# Mutating a nanobody against a lipoic acid-binding regulatory protein

The target is the lipoic acid-binding regulatory protein from Electrothrix, or possibly one domain of it.

Target sequence: MNEKISPKSLKGCKPEIHYPCVWQYKIIGMKRQTVQAALSEKLGDAPYSLSESRTSKQGKYISLNLELTVHNEEQRLYLYSALTADPSIKLVL

Starting nanobody, numbered sequentially along the chain: QVQLQESGGGTVQPGGSLKLSCSAAPEIFSRFYSVGWFRQAPGQEREFVAGINSEGTRTYYADSVKGRFTISRDNAMNAVYLQMNSVKAEDTAVYYCAAGFNFRVSKRASDYDYWGQGTQVTVSS

Predicted complex (target, then binder):
Amino acid sequence: MNEKISPKSLKGCKPEIHYPCVWQYKIIGMKRQTVQAALSEKLGDAPYSLSESRTSKQGKYISLNLELTVHNEEQRLYLYSALTADPSIKLVL
Amino acid sequence: QVQLQESGGGTVQPGGSLKLSCSAAPEIFSRFYSVGWFRQAPGQEREFVAGINSEGTRTYYADSVKGRFTISRDNAMNAVYLQMNSVKAEDTAVYYCAAGFNFRVSKRASDYDYWGQGTQVTVSS
């Protein structure tokens, strides 16, 4: 009948995410090693891959692609928030 | 409410084997990252036995059960198993399945939000 719960009937639609799924974050930071230490702290034993991207052309920053499986929305949102708040990370896309 | 169901408990002779199962509804199970087994003997605190991550690629064991117990996970069946071999009198306890959505498999019971009712394992000498 009425789907007023939909968060985007006026602003657009949020994509539906089916968990578990492979998720990617683009991380802009100063040093790979510092970003990797932050990831280890936040991810514990969870497997992930971290690779450099060609988008880090300015010499001051590096761009890293983080890929891992997220199993629920709590993991996905937690990781975004924790990375965005980390002082070693300039930007998360 | 989320409910984990343990099964397979019972009485077993020392040196024998027993297999415990832990399951949940598919839509709930698929969201869990970590599943662990804990046990509690009378008068003792609940202690970690074994844990497994979501992919089944990392397993963790208490020192007291290493080499005797094996944890495994079958995501298609929405279940986690604890194979108990070479059981000893000290393994007598209520065994609990626990689950969480955090990125790590914890050895601390307080880090798990979802628990089963427990299944009794009795090793009779």
């Amino acid at each position: 009948m009425n789907e007023k719960i939909s968060p985007k009937s006026l602003k657009g639609c949020k994509p539906e995410i089916h968990y578990p799924c492979v998720w990617q974050y683009k991380i802009i930071g100063m040093k790979r090693q510092t970003v990797q230490a932050a990831l280890s702290e936040k991810l514990g034993d969870a497997p992930y891959s971290l690779s450099e991207s060609r988008t880090s052309k300015q010499g001051k920053y590096i761009s890293l692609n983080l890929e891992l499986t997220v199993h629920n929305e709590e993991q996905r949102l937690y990781l975004y928030s924790a990375l965005t708040a980390d002082p070693s990370i300039k930007l998360v896309l | 409410q989320v409910q984990l169901q343990e099964s397979g408990g019972g009485t077993v002779q020392p040196g024998g084997s027993l297999k415990l199962s832990c399951s949940a509804a598919p839509e709930i199970f698929s969201r869990f990252y970590s599943v662990g087994w804990f046990r509690q003997a009378p008068g003792q605190e609940r202690e970690f036995v074994a844990g497994i991550n979501s992919e089944g690629t990392r397993t963790y064991y208490a020192d007291s059960v290493k080499g005797r117990f094996t944890i495994s996970r079958d995501n298609a069946m929405n279940a986690v198993y604890l194979q108990m071999n070479s059981v000893k009198a000290e393994d007598t306890a209520v065994y609990y399945c626990a689950a969480g959505f955090n990125f790590r498999v914890s050895k601390r019971a307080s880090d798990y939000d979802y628990w089963g009712q427990g299944t009794q394992v009795t090793v009779s000498s």

All structures and outcomes here come from computation, and none reflects a measured affinity.

## S110E

The template, meaning the best design so far, is initially the starting nanobody. How does S110E in CDR3 look for predicted binding?

Result: Unremarkable, with predicted binding about unchanged. The template has no reliable docking position, and the binder's new Glu110 finds no lasting partner for its charge. The template stays.

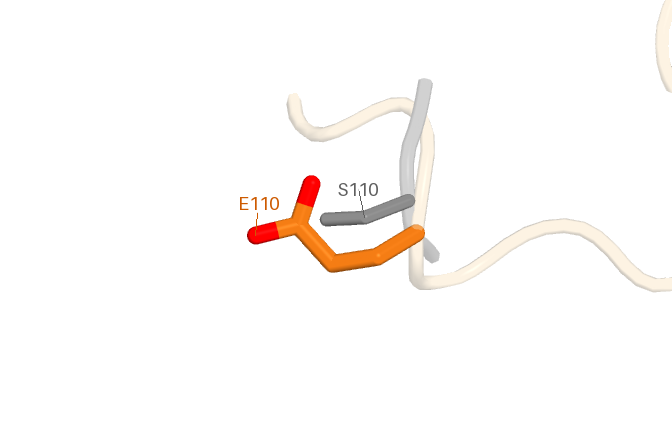
S110E, with no target residue near enough to draw; close-ups show old side chains in gray, new ones in orange and target residues in blue. Dashes in these pictures mark polar contacts in a single prediction; the text counts only contacts that most of the models share.

## R31Q

Claim: the R31Q variant, altered in CDR1, is predicted to bind better than the template. Agree or disagree?

Result: Disagree; it is predicted to bind worse. Glutamine removes a positive charge, but neither design docks reliably, so contacts cannot explain the drop.

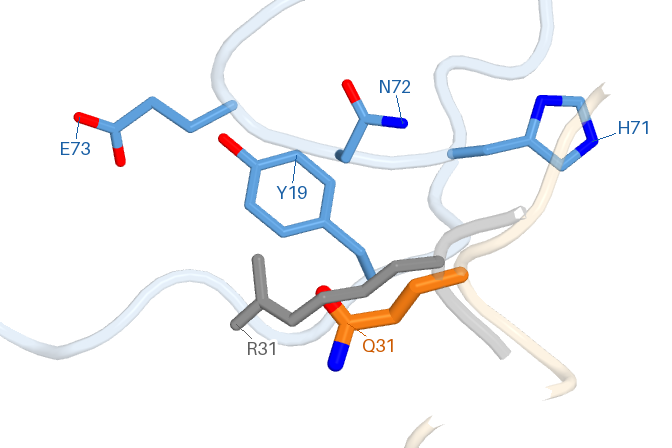
R31Q with target His71, Asn72 and Glu73.

## R31Q, N102A, D111E

How is predicted binding affected by R31Q together with N102A and D111E in CDR3?

Result: Negatively. Shrinking binder residue 102 and lengthening the acid at 111 do not rescue R31Q. The placement remains uncertain, and the template stays.

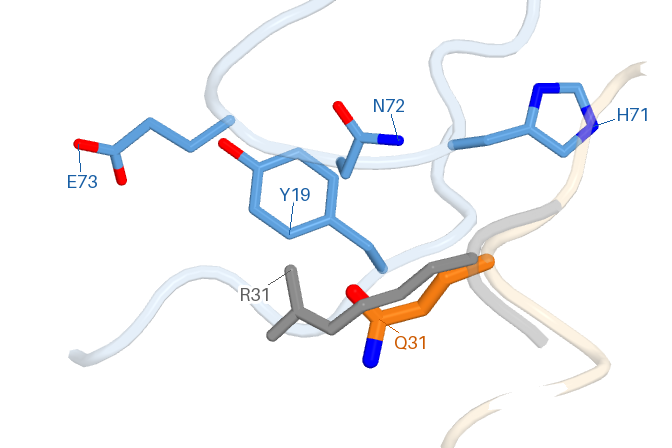
R31Q with target Tyr19, His71, Asn72 and Glu73.

## N102A, F103L, D111E

How do N102A, F103L and D111E, all in CDR3, look for predicted binding?

Result: Poor; predicted binding deteriorates. The loop loses an amide and an aromatic ring, but without a dependable model of the complex, no single mutation can be blamed.

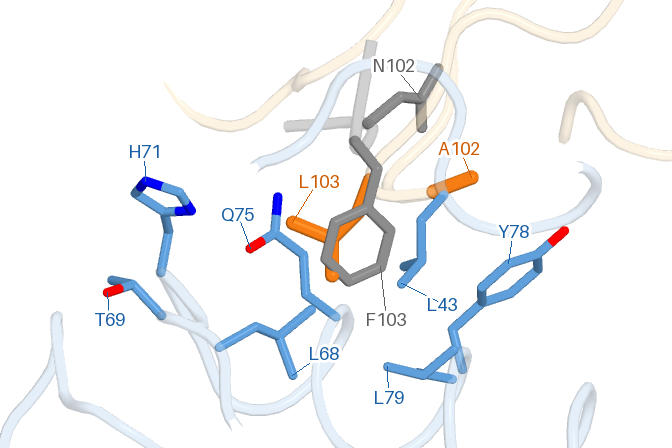
F103L and N102A with target Leu43, Gln75, Tyr78 and Leu79.

## I28R

Claim: I28R in CDR1 gives a better predicted binder than the template. Agree or disagree?

Result: Disagree; predicted binding is weaker. A long, charged side chain replaces a hydrophobic one, and the nanobody still does not settle on the target. The cause is unclear.

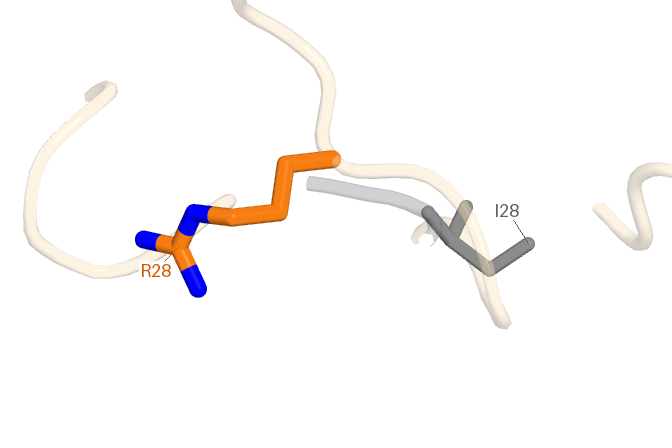
I28R, with no target residue near enough to draw.

## S30A, F101H, N102T, F103Q

What happens to predicted binding with S30A in CDR1 and F101H, N102T and F103Q in CDR3?

Result: It declines. Making both phenylalanines polar may sacrifice useful hydrophobic surface, though no trustworthy contacts support this. The starting nanobody remains the template.

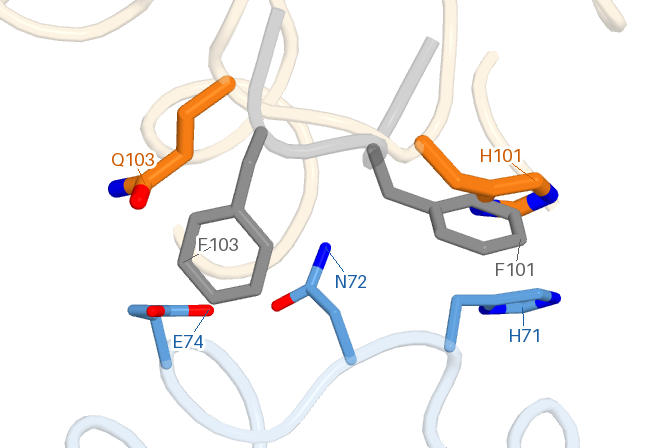
F103Q and F101H with target His71, Asn72 and Glu74, the old binder laid onto the new pose.

## Y33S, S54Y, F101W

How do Y33S in CDR1, S54Y in CDR2 and F101W in CDR3 look for predicted binding?

Result: Promising: predicted binding improves, and a defined interface appears. The binder's Ser33 hydrogen-bonds to target His71 and Gln75, while its Tyr54 rests against His71 in a target loop. Its Trp101 lies along the target's helical Glu74, Gln75 and Tyr78, with backbone hydrogen bonding to Asn72 and Gln75.

The small serine may let the helix approach while the rings supply broad contact, although their contributions cannot be separated. This design becomes the template.

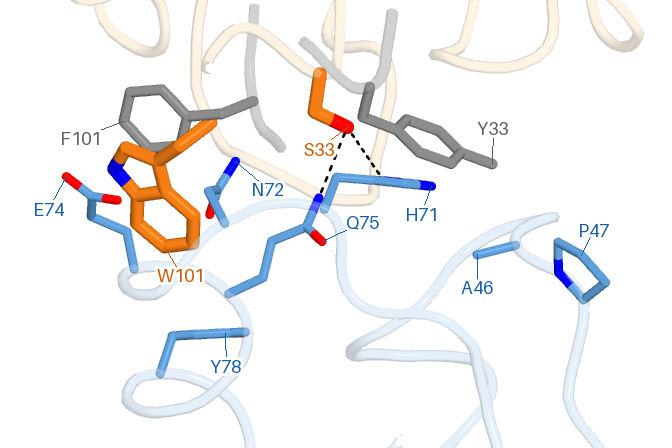
F101W and Y33S with target His71, Asn72, Glu74, Gln75 and Tyr78.

## R31M, R58M, Y60F, N102G

Claim: R31M, R58M and Y60F (both CDR2) and N102G together improve predicted binding over the template. Agree or disagree?

Result: Disagree; predicted binding is far worse, and the defined interface disappears. In the template, binder Arg31 forms a salt bridge with target Glu74 and a backbone hydrogen bond to Asn72. Binder Arg58 lies against target Asp45, Tyr60 hydrogen-bonds to that same acid, and Asn102 only grazes target Gln75.

Methionine cannot form the salt bridge, and phenylalanine lacks tyrosine's hydroxyl. Either loss could matter, as could glycine's flexibility. The template stays.

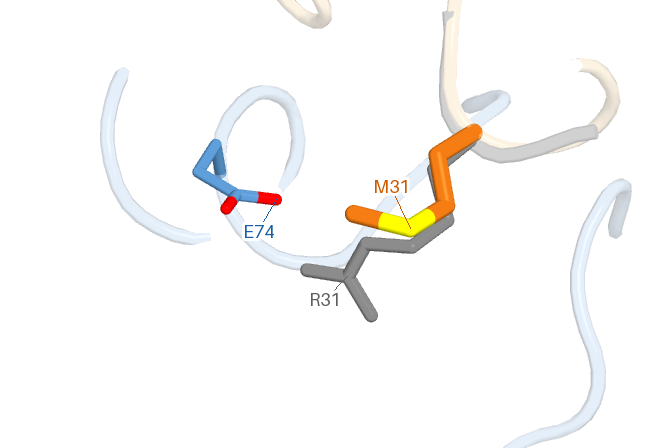
R31M with target Glu74, the variant laid onto the earlier design's pose.

## D111E

How is predicted binding affected by D111E alone?

Result: It isn't, really. Neither acid keeps a contact with the target from this CDR3 position, so the extra length apparently offers nothing. The template keeps Asp111.

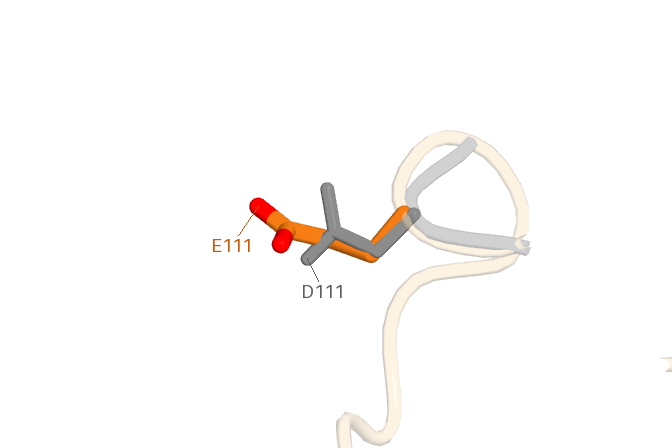
D111E, with no target residue near enough to draw.

## S33A, Y54H, F103V

How do S33A, Y54H and F103V look for predicted binding?

Result: Very poor; predicted binding falls sharply and docking becomes unreliable. Alanine lacks the hydroxyl that Ser33 offers target His71 and Gln75, and histidine gives His71 a smaller ring than Tyr54 does. The template's Phe103 sits in a largely hydrophobic patch of target Leu43, Ala46, Leu68, Val70, Gln75, Tyr78 and Leu79, which valine may be too short to fill. Any of these changes could contribute, and none is kept.

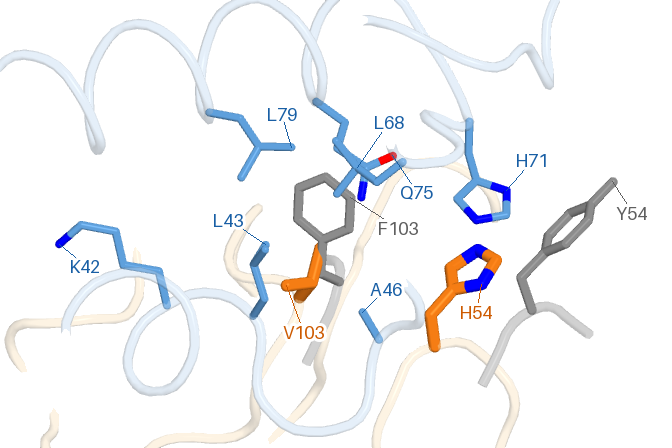
F103V and Y54H with target Leu43, Leu68, His71, Gln75 and Leu79.

## R31L, Y54M, R58S

Claim: the variant with R31L, Y54M and R58S is expected to bind better than the template. Agree or disagree?

Result: Disagree; it is expected to bind far worse, and has no settled position. The binder gives up the charge that pairs with target Glu74, the ring against His71 and the long side chain beside Asp45. Their individual costs are unknown, and the template stays.

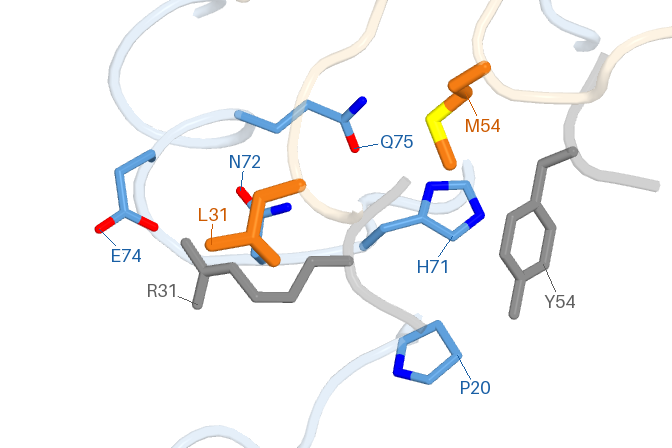
R31L and Y54M with target His71, Asn72, Glu74 and Gln75.

## R58L, W101F, F103L, D113Q

What do R58L and the CDR3 mutations W101F, F103L and D113Q do to predicted binding?

Result: They improve it. Binder Leu58 lies against target Asp45 as arginine did, suggesting that charge is dispensable there. Phe101 keeps contact with target Glu74 and Tyr78, but loses Trp101's backbone hydrogen bonds and packing against Gln75. Leu103 covers less than phenylalanine, touching target Leu43, Gln75 and Leu79. Gln113 hydrogen-bonds to target Tyr78, whereas Asp113 had no lasting partner.

In CDR1, Ser30 and Phe32 gain backbone hydrogen bonds to target Asn72, and Arg31 now also packs against Glu74, while Ser33 loses its bond to His71. The smaller side chains may let the loops seat better, but credit belongs to the whole set. This is the new template.

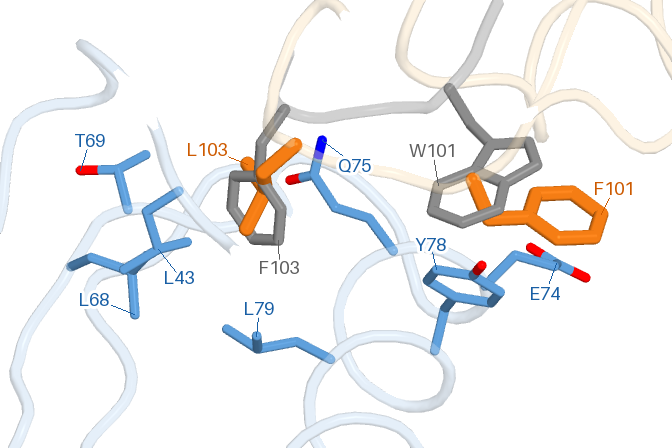
F103L and W101F with target Leu43, Glu74, Gln75, Tyr78 and Leu79.

## L103I

How does L103I look for predicted binding?

Result: Promising: predicted binding improves. Isoleucine touches the same target residues, Leu43, Gln75 and Leu79, while the binder's neighboring Arg104 gains a backbone-to-backbone hydrogen bond with target Lys42. Branching nearer the backbone, with leucine's bulk retained, may position the loop better against that helix. Ile103 joins the template.

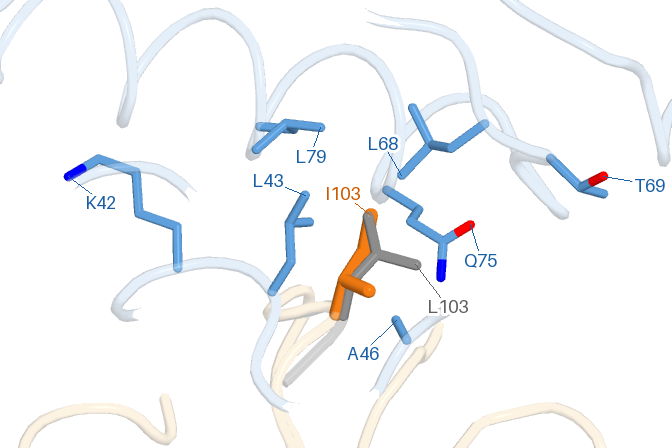
L103I with target Lys42, Leu43, Gln75 and Leu79.

## R31Q, S33Y, D111E

Claim: R31Q, S33Y and D111E give a better predicted binder than the template. Agree or disagree?

Result: Disagree; predicted binding is far worse, with no dependable docking. Gln31 cannot form the salt bridge to target Glu74. Tyrosine may crowd the spot where binder Ser33 nestles against and hydrogen-bonds to target Gln75. Binder Asp111 only brushes target Tyr78, and its mutation was neutral earlier, so it is a less likely cause. The template stays.

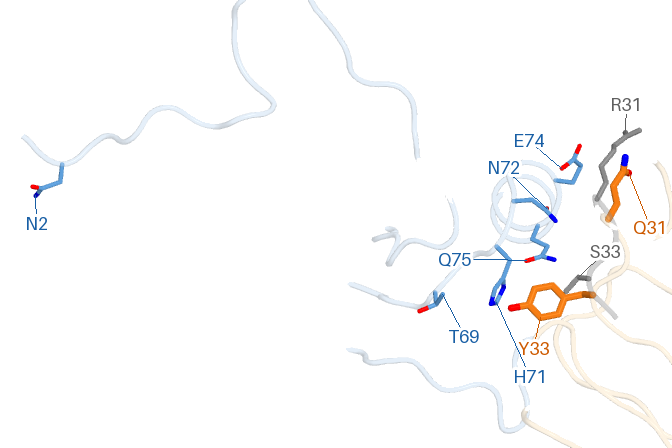
R31Q and S33Y with target His71, Asn72, Glu74 and Gln75.

## R31Q in the Ile103 template

How is predicted binding affected by R31Q alone in this template?

Result: Negatively. Binder Gln31 preserves the backbone hydrogen bond to target Asn72 and the packing against Glu74, but loses the salt bridge. That points to the value of arginine's charge, consistent with every replacement tried here. The milder drop also suggests that S33Y added to the previous design's loss. Arg31 stays.

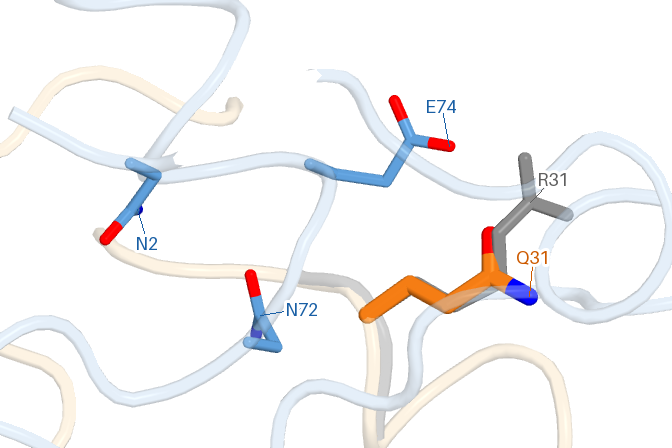
R31Q with target Asn2, Asn72 and Glu74.

## N102A

How does N102A alone look for predicted binding?

Result: Promising: predicted binding improves. Binder Asn102 only skims target Tyr78, whereas Ala102 packs against it, although Ile103 loses contact with target Leu79. A methyl group probably suits the ring better than a polar amide does. The earlier designs containing N102A carried other mutations and lacked a defined interface, which may have hidden this benefit. Ala102 joins the template.

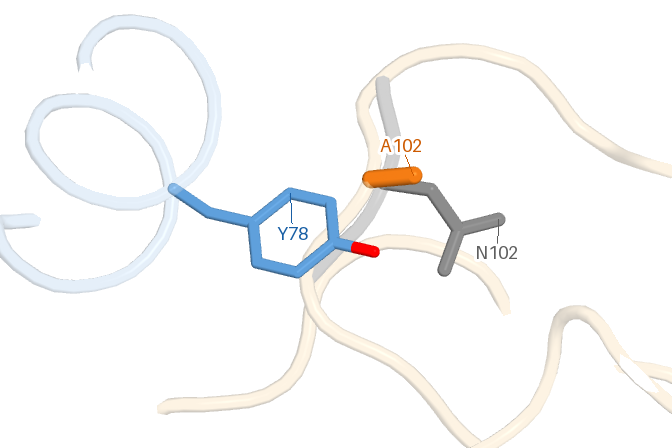
N102A with target Tyr78.

## What this target wants from a binder

The best design carries Y33S, S54Y, R58L, N102A, F103I and D113Q, with residue 101 back at phenylalanine. It docks confidently and is predicted to bind far better than the starting nanobody.

Final sequence: QVQLQESGGGTVQPGGSLKLSCSAAPEIFSRFSSVGWFRQAPGQEREFVAGINYEGTLTYYADSVKGRFTISRDNAMNAVYLQMNSVKAEDTAVYYCAAGFAIRVSKRASDYQYWGQGTQVTVSS

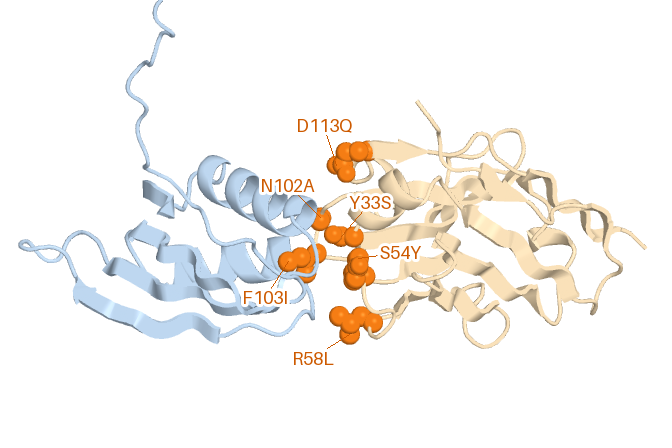
The final complex, with the target pale blue, the binder pale orange and side chains that differ from the start as orange spheres.

In CDR1, the predictions favor positively charged Arg31 opposite target Glu74 and small, polar Ser33 against Gln75, with the backbone of binder residues 30 to 32 bonding to target Asn72.

In CDR2, the favored design sets aromatic Tyr54 and hydrogen-bonding Glu55 against target His71. Leu58 and the hydroxyl-bearing Tyr60 meet target Asp45.

In CDR3, the predictions favor aromatic Phe101, small Ala102 and hydrogen-bonding Gln113 around target Tyr78. Hydrophobic Ile103 sits against target Leu43 and Gln75, and binder Arg104 lies along target residues 42 to 44, bonding to the backbone of Glu41.

Single mutations give the firmest support to Arg31, Ala102 and Ile103. The predictions argue against removing the charge at binder position 31. Less certainly, since these changes came in groups, they disfavor bulk at 33, losing the tyrosines at 54 and 60, and a short or polar side chain at 103. Glutamate at 110 or 111 brings no predicted gain.